# Nanobody mutations at an interface with bacterial TsaE

Target, the tRNA threonylcarbamoyladenosine biosynthesis protein TsaE: MTYETCIEIPFLSRCHQSTEGIGILVGSCLLETLAQGNRGSLVVGLIGPLGAGKTVLTCALSVALGVDRASIASPTFVLERNYLGKEPVRHFDLYRIEDPRQLVEMGFEEELDKRGVTVIEWAERSGRFLEMYERIEVHFEVLGEEVRRIVLRDFYQPSIIARCFGVETGVSSH

Starting nanobody (VHH): DVQLQESGGGLVQAGGSLRLSCAASGSTLGIYEMGWWRQAPGKEREFVARILMEQLTKLADSVKGRFTISIDSAENTLALQMNRLKPEDTAVYYCFAKGYREYWGQGTQVTVSS

Folding the sequences together gives this model.
């Protein structure tokens, strides 16, 4: 089964601080969702070019989940780092993944089932692997030196983001 | 740290209008929400309106259609336009911001007379 229907919420970020604000907002929403007890595992994939703000957003999201900022470091060379916030946080960076089948061989499916939040930088390197999971995707488009378009795509049913933001729960199949 | 200062409160006749402003100063790092809460005498503080990322607004049911929330990015101020005011809107109005921490203003009095 693949999860291809989502709710999209676009943001215009005019500076580093706005991108950080989006990260805190999403992280706060995830923490609230875990506290409600209906879901135990949440997945966030970050998609976009180098320098788009994925690490800024990951850091802000992790701190909002209660992770100590000093413990956060890029897992680009080690693939994965684990942090302890109010819930476990697994931070993956798929930059070096050349073949999505490597994820199956590494047991990545088991990591996505663990309680807590899994944050995946360079999620587009997973190919179609993540389509089999409910997830939030964060898409970054560079519009200028500090300007980004950041689109949240929420493939959870019911939508986590729509509930947290108080927006209509309509579903886009396209 | 963010400092919030409200202005624009006062006395107004029922049916009238007021515009509240909230100036934010200091570090606005990571602020994702700004809004207004109010507290009438003898009552608990209640939600009025908020805006997420300068973009997504929400208003309390009791003020929908009468109040409008907006941000002036050039002046870094939050505004609450209050129209068709009722005596029930009488309260101290507090500016609110949220990021890594919550920040509150000192409040401004709005009094709506019959």
């Amino acid at each position: 089964m693949t999860y291809e229907t989502c709710i999209e919420i676009p943001f215009l970020s005019r500076c580093h601080q706005s991108t950080e604000g989006i990260g805190i907002l999403v992280g706060s929403c995830l923490l609230e969702t875990l506290a409600q007890g209906n879901r135990g595992s949440l997945v966030v994939g970050l998609i976009g070019p180098l320098g788009a703000g994925k690490t800024v957003l990951t850091c802000a999201l992790s701190v909002a989940l209660g992770v100590d900022r000093a413990s956060i470091a890029s897992p680009t060379f080690v693939l994965e780092r684990n942090y302890l916030g109010k819930e476990p946080v697994r931070h993956f960076d798929l930059y070096r993944i050349e073949d999505p089948r490597q994820l199956v061989e590494m047991g990545f499916e088991e990591e996505l089932d663990k309680r807590g939040v899994t944050v995946i930088e360079w999620a587009e390197r997973s190919g179609r692997f993540l389509e089999m999971y409910e997830r939030i995707e964060v898409h970054f488009e560079v519009l200028g030196e500090e300007v980004r378009r950041i689109v949240l795509r929420d493939f959870y049913q019911p939508s986590i983001i729509a509930r947290c933001f108080g927006v209509e729960t309509g579903v886009s199949s396209h | 740290d963010v400092q919030l200062q409200e202005s624009g409160g006062g006395l107004v006749q029922a049916g009238g209008s007021l515009r509240l402003s909230c100036a934010a100063s200091g570090s606005t790092l990571g602020i994702y929400e700004m809004g207004w809460w109010r507290q009438a005498p003898g009552k608990e503080r209640e939600f009025v309106a908020r805006i997420l990322m300068e973009q997504l607004t929400k208003l309390a049911d009791s003020v929908k259609g009468r109040f409008t929330i907006s941000i002036d990015s050039a002046e870094n101020t939050l505004a609450l336009q209050m129209n068709r005011l009722k005596p029930e809107d009488t309260a101290v109005y507090y500016c609110f911001a949220k990021g890594y921490r919550e920040y509150w203003g000192q409040g401004t009095q709005v009094t709506v007379s019959s």

The site comprised a helical face of the target (Q17, S18, E20, G21, I22, I24, L25 and S28), a strand (I9, P10 and F11), further helical residues (A60, V63, R69, C164 and F165) and a loop (G166 and V167). Numbering is sequential along each chain and follows no antibody scheme. All structures and effects described here were computed, and none was measured.

In the starting nanobody, CDR1 residue L29 lay against target Q17 and E20, and Y32 against target G21, I24 and L25. In CDR2, R50 and Q55 formed hydrogen bonds to the target backbone at F165 and P10, respectively, while L52, M53 and L56 supplied nonpolar contacts. In CDR3, Y100 reached target E20, I24, V63 and R69. All mutations were in the nanobody, and each design was built on and compared with the current lead, initially the starting sequence.

## G30S

G30S in CDR1 ranked higher than the starting design and became the current lead. The glycine had only grazed target Q17, G21 and I24. Serine formed hydrogen bonds to the backbone of target Q17 and to E20, and also rested against E20, which nanobody L29 ceased to contact. A small hydroxyl side chain appeared to suit this polar end of the helix.

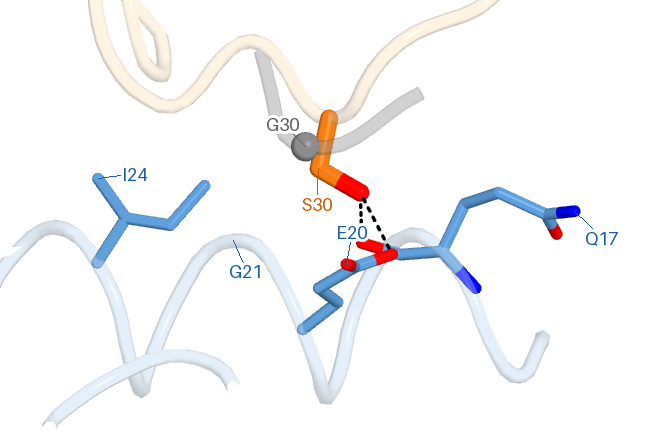
G30S beside target Q17, E20, G21 and I24, with the old side chain in gray, the new one in orange and target residues in blue. These views use one predicted model apiece and draw its polar contacts as dashes; the discussion ignores those that don't recur across predictions.

## R50S + Y100Q

R50S + Y100Q ranked far lower than the current lead. No reliable binding pose was predicted. Previously, R50 had bonded to the backbone of target F165, and Y100 had bonded to target E20 and R69 while covering I24 and V63. Serine lacks arginine's reach and glutamine lacks tyrosine's ring, so either change could have been responsible.

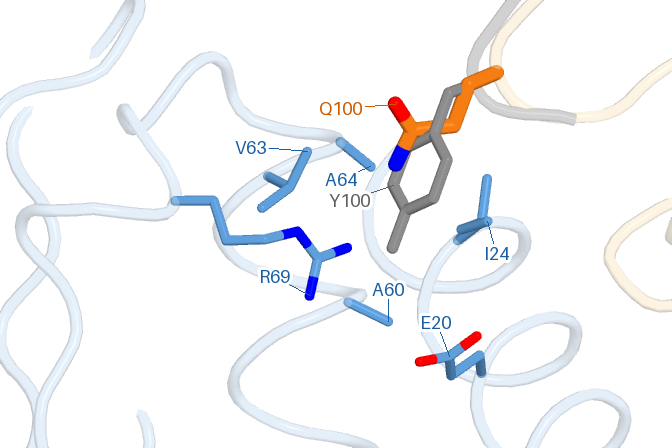
Y100Q with target E20, I24, V63 and R69.

## Y100F

Y100F alone was predicted to be very harmful. Phenylalanine retained the contacts with target I24 and V63, but lost both the hydrogen bonds to E20 and R69 and the packing against E20. Nanobody S30 also stopped packing against target E20. Since the two side chains differ only by a hydroxyl, that group probably anchored CDR3 to the charged residues bordering the nonpolar patch.

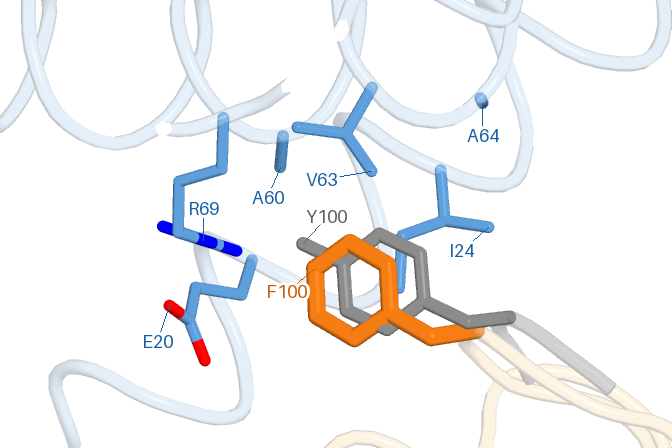
Y100F with target E20, I24, V63 and R69.

## L52I

With L52I in CDR2, the design ranked lower. Both side chains touched target L25 and F165, so the contacts did not explain the difference. Isoleucine has the same size as leucine but branches next to the backbone, which may have fitted less well against these two hydrophobic residues.

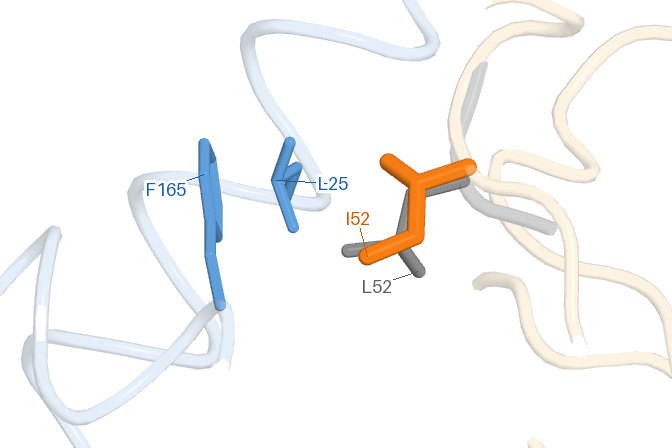
L52I with target L25 and F165.

## M53N + L56V

M53N + L56V was predicted to be strongly harmful, and its placement on the target was uncertain. In the current lead, M53 spanned target F11, S18, G21 and I22, and L56 also touched F11. Asparagine put a short polar group on a largely nonpolar surface, while valine shortened the other side chain. Their separate effects could not be resolved.

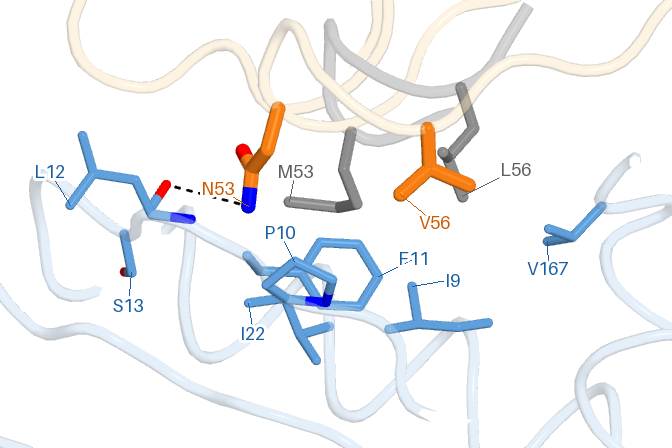
M53N + L56V near target I9, P10, F11, I22 and V167.

## Y32S + L56F

The combination Y32S + L56F ranked much lower. Serine kept the tyrosine's contacts with target G21 and L25 but lost I24. Phenylalanine at position 56 reached target I9 and V167 in addition to F11. Elsewhere, nanobody Y100 gained target A60, whereas S30 no longer packed against target E20, nor Q55 against target F11. Removing the ring from the helix may have outweighed the new contacts, although the larger residue at 56 could also have contributed.

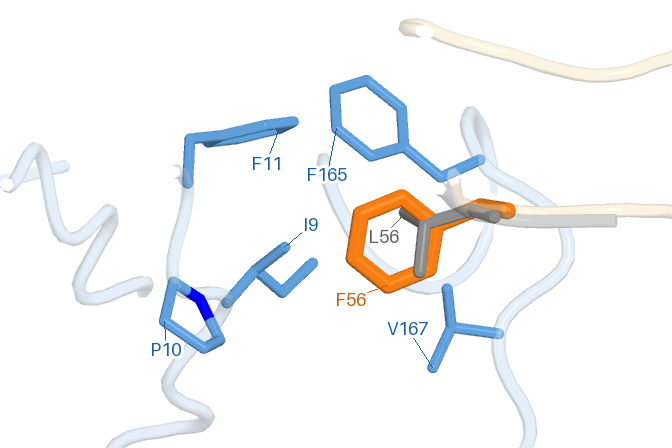
L56F with target I9, F11, F165 and V167.

## L52T

A design carrying only L52T ranked far lower. It yielded no dependable pose in which to assess the former contacts with target L25 and F165. Threonine branches near the backbone, as isoleucine does, and is also smaller and polar. This suggested that both shape and hydrophobic surface mattered at position 52.

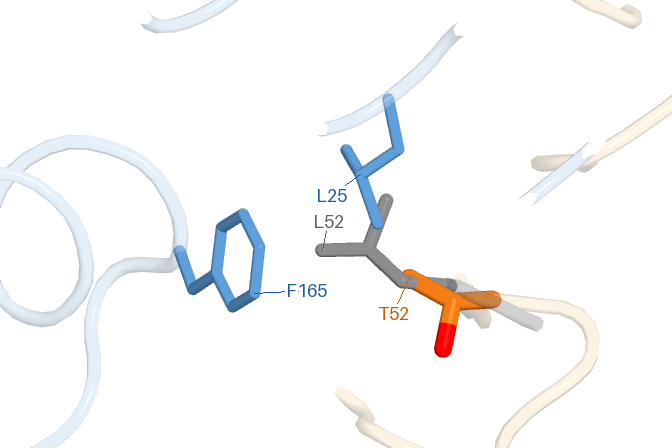
L52T overlaid on the earlier design's pose, with target L25 and F165.

## R50Y + L56K

R50Y + L56K was predicted to be highly harmful. The nanobody could not be placed with confidence. Tyrosine replaced the flexible arginine that had donated a hydrogen bond to the backbone of target F165, and lysine introduced a charge where leucine had met target F11. Both were plausible liabilities, but neither was tested alone.

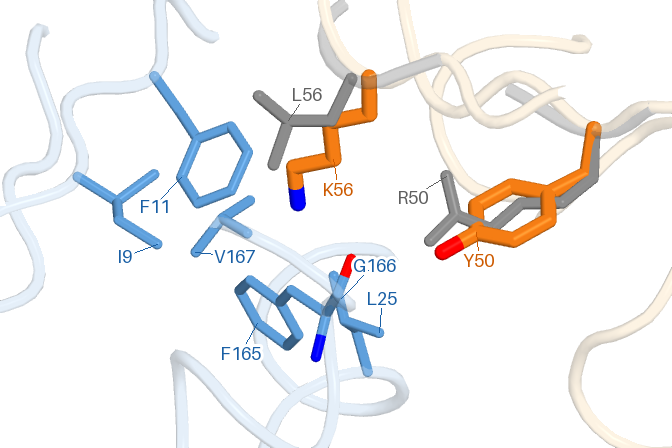
R50Y + L56K overlaid on the earlier design's pose, with target I9, F11, L25 and F165.

## L56I + R101S

L56I + R101S ranked higher, and both mutations joined G30S in the current lead. Leucine had contacted only target F11, whereas isoleucine also reached I9 and F165, bridging hydrophobic residues from distant parts of the target chain. CDR3 position 101 made no persistent target contact as either arginine or serine. Better packing at 56 was the more visible explanation, but an indirect contribution from R101S could not be excluded.

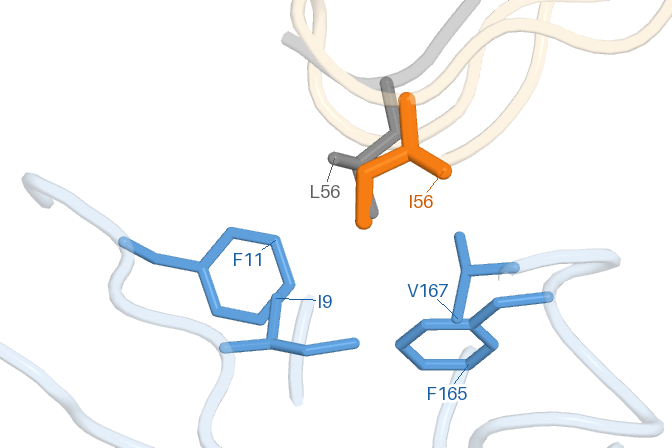
L56I with target I9, F11, F165 and V167.

## Y32H

Y32H was predicted to be very harmful. Histidine touched the same target residues as tyrosine (G21, I24 and L25), although nanobody S30 lost its hydrogen bond to target E20. The smaller, more polar ring may have covered this nonpolar stretch of helix less effectively, a reading also consistent with the design containing Y32S.

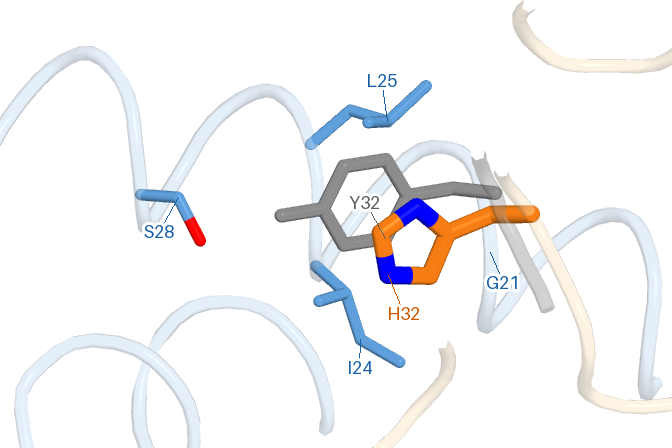
Y32H with target G21, I24, L25 and S28.

## L52Y + G99E

Together, L52Y + G99E ranked far below the current lead. Tyrosine kept the contacts with target L25 and F165 and added a hydrogen bond to the backbone of C164. CDR3 position 99 only brushed target I24, before and after. Nanobody K58 gained target G166, but S30 lost its bond to target E20 and M53 lost contact with target G21. The bulky ring may have shifted the nanobody, or the glutamate may have disturbed CDR3.

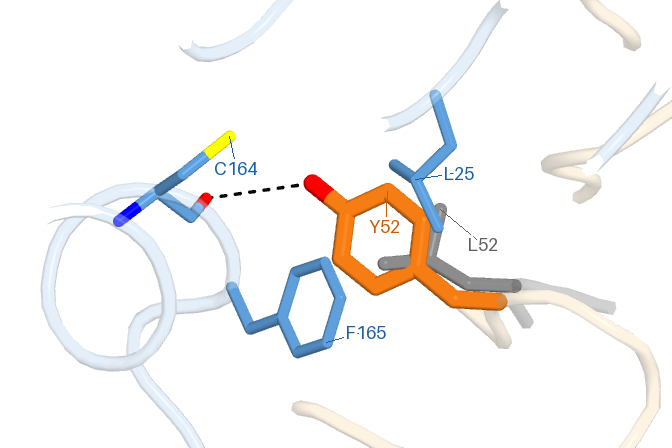
L52Y with target L25, C164 and F165.

## I56M

I56M ranked much lower. Methionine contacted target I9, F11 and F165 just as isoleucine had, leaving the large drop unexplained by contacts. One possibility was that the compact, less flexible isoleucine filled this space more snugly. Hydrophobic character alone did not appear sufficient.

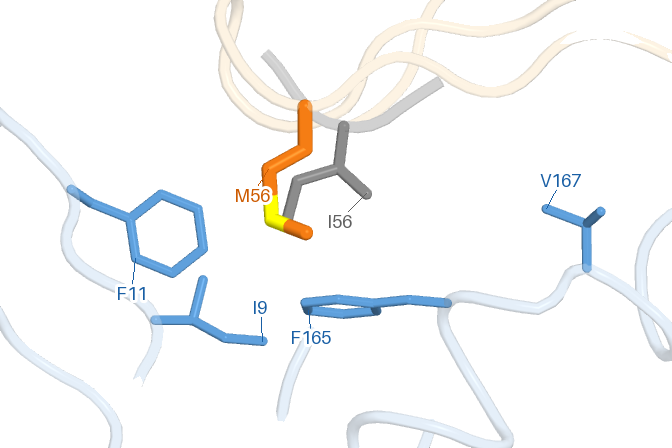
I56M with target I9, F11, F165 and V167.

## L29Q + M53L

The pair L29Q + M53L was predicted to be harmful. Glutamine preserved the contact of position 29 with target Q17. At position 53, leucine retained target F11, G21 and I22 but exchanged S18 for L25, and nanobody S30 lost its hydrogen bond to target E20. The unbranched methionine may have followed the surface better, though the effect could not be assigned to either mutation.

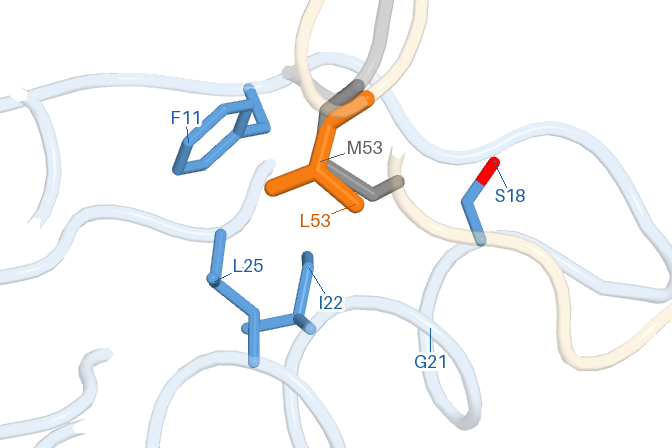
M53L with target F11, S18, G21, I22 and L25.

## L29V + R50P

L29V + R50P ranked far lower and gave no trustworthy pose. L29 had been touching target Q17, and R50 had been bonded to the backbone of target F165. Proline cannot donate that bond and may also distort the nanobody backbone. R50P was therefore the likelier cause, although L29V was not tested separately.

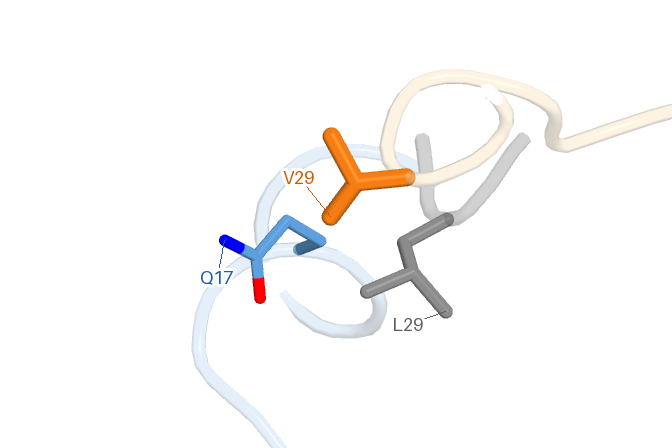
L29V overlaid on the earlier design's pose, with target Q17.

## L29G

L29G was predicted to be helpful and was carried forward into the current lead. Where leucine had rested against target Q17, glycine only skimmed Q17 and S18, and nanobody S30 lost its hydrogen bond to target E20. The contacts therefore did not account for the gain. Glycine may have allowed CDR1 a backbone conformation that is less accessible to residues with side chains.

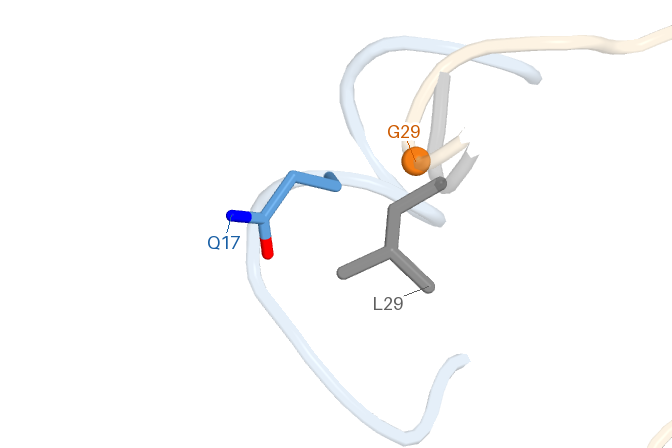
L29G with target Q17.

## G29F + S30N

G29F + S30N ranked lower. Phenylalanine restored packing against target Q17. Serine in the current lead made only glancing contact with target Q17, E20, G21 and I24, whereas asparagine pressed against E20 and I24. Closer contact thus brought no benefit, perhaps because one or both larger side chains crowded the loop.

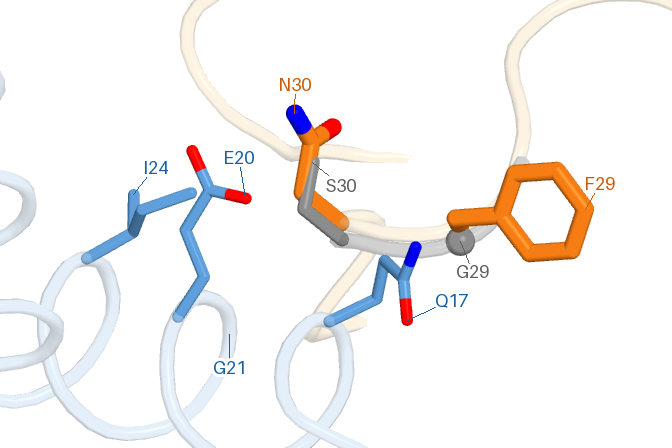
G29F + S30N with target Q17, E20, G21 and I24.

## S30L

Introducing S30L was predicted to be harmful. Leucine turned serine's light contacts with target Q17, E20 and G21 into closer packing, and nanobody M53 gained target S18 and L25. However, nanobody Y32 lost target G21, and Y100 lost target I24 and V63. The added bulk appeared to displace the two tyrosines from their nonpolar partners.

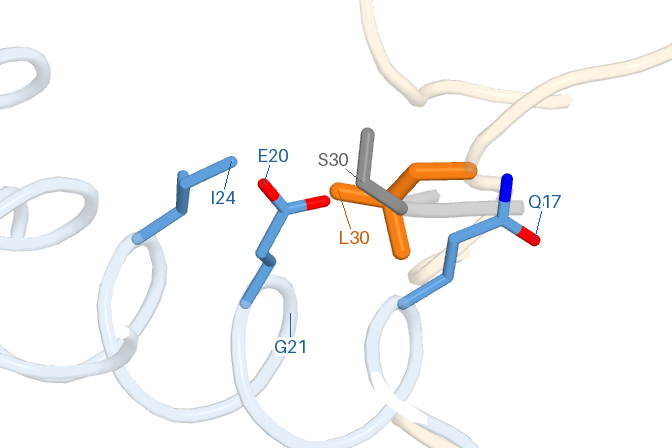
S30L with target Q17, E20, G21 and I24.

## G29A

G29A ranked lower than the current lead. Alanine packed against target Q17, which glycine had scarcely touched. Nanobody S30 regained its hydrogen bond to target E20, M53 regained target S18, and Y100 packed against target E20. These gains did not explain the outcome. The cost of a single methyl group was consistent with a preference for glycine's backbone freedom.

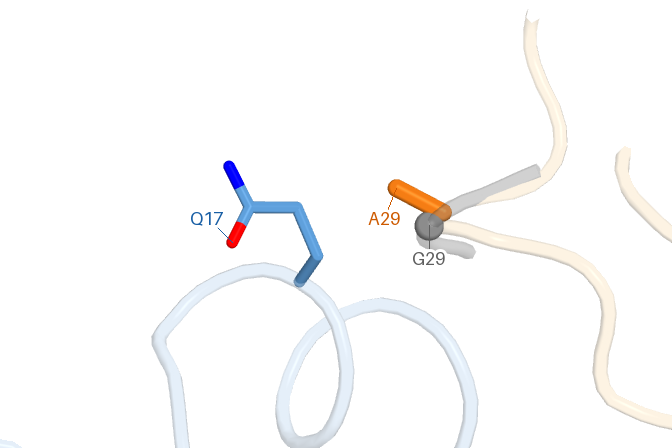
G29A with target Q17.

## Final design

The best design overall carried L29G + G30S + L56I + R101S. It ranked far higher than the starting nanobody, and its interface was predicted with confidence.

Final sequence: DVQLQESGGGLVQAGGSLRLSCAASGSTGSIYEMGWWRQAPGKEREFVARILMEQITKLADSVKGRFTISIDSAENTLALQMNRLKPEDTAVYYCFAKGYSEYWGQGTQVTVSS

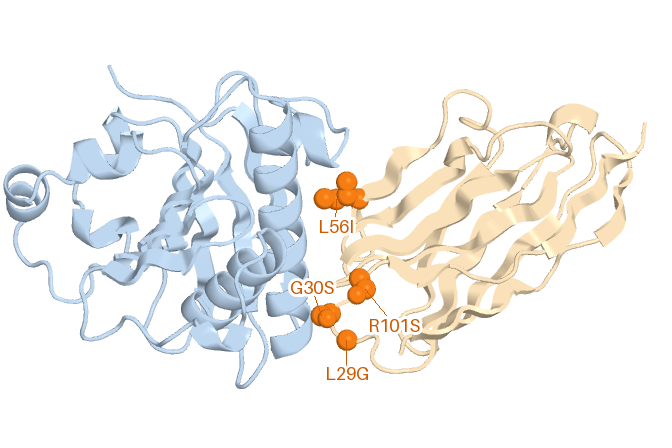
The whole final complex, with the target in pale blue, the nanobody in pale orange and side chains that differ from the start as orange spheres.

## What the predictions favored at this site

The predictions favored closely fitted nonpolar side chains with a few well-placed hydrogen bonds. Nanobody Y32 covered target G21, I24 and L25, where the smaller histidine fared poorly. Y100 needed its hydroxyl for target E20 and R69, while its ring lay against I24 and V63.

In CDR2, leucine was preferred at 52, against target L25 and F165, and isoleucine at 56, against target I9, F11 and F165. M53 spanned target F11, G21 and I22, and R50 bonded to the backbone of target F165. Every design that replaced either ranked lower, but always with a second mutation present. Q55, never varied, bonded to the backbone of target P10 and touched F11.

Near target Q17 and E20, the predictions favored small residues: glycine at nanobody position 29 and serine at 30. They argued against adding bulk there, shrinking the ring at 32, removing the hydroxyl at 100, or treating hydrophobic side chains as interchangeable at 52 and 56. Additional contacts alone were a poor guide to a higher rank.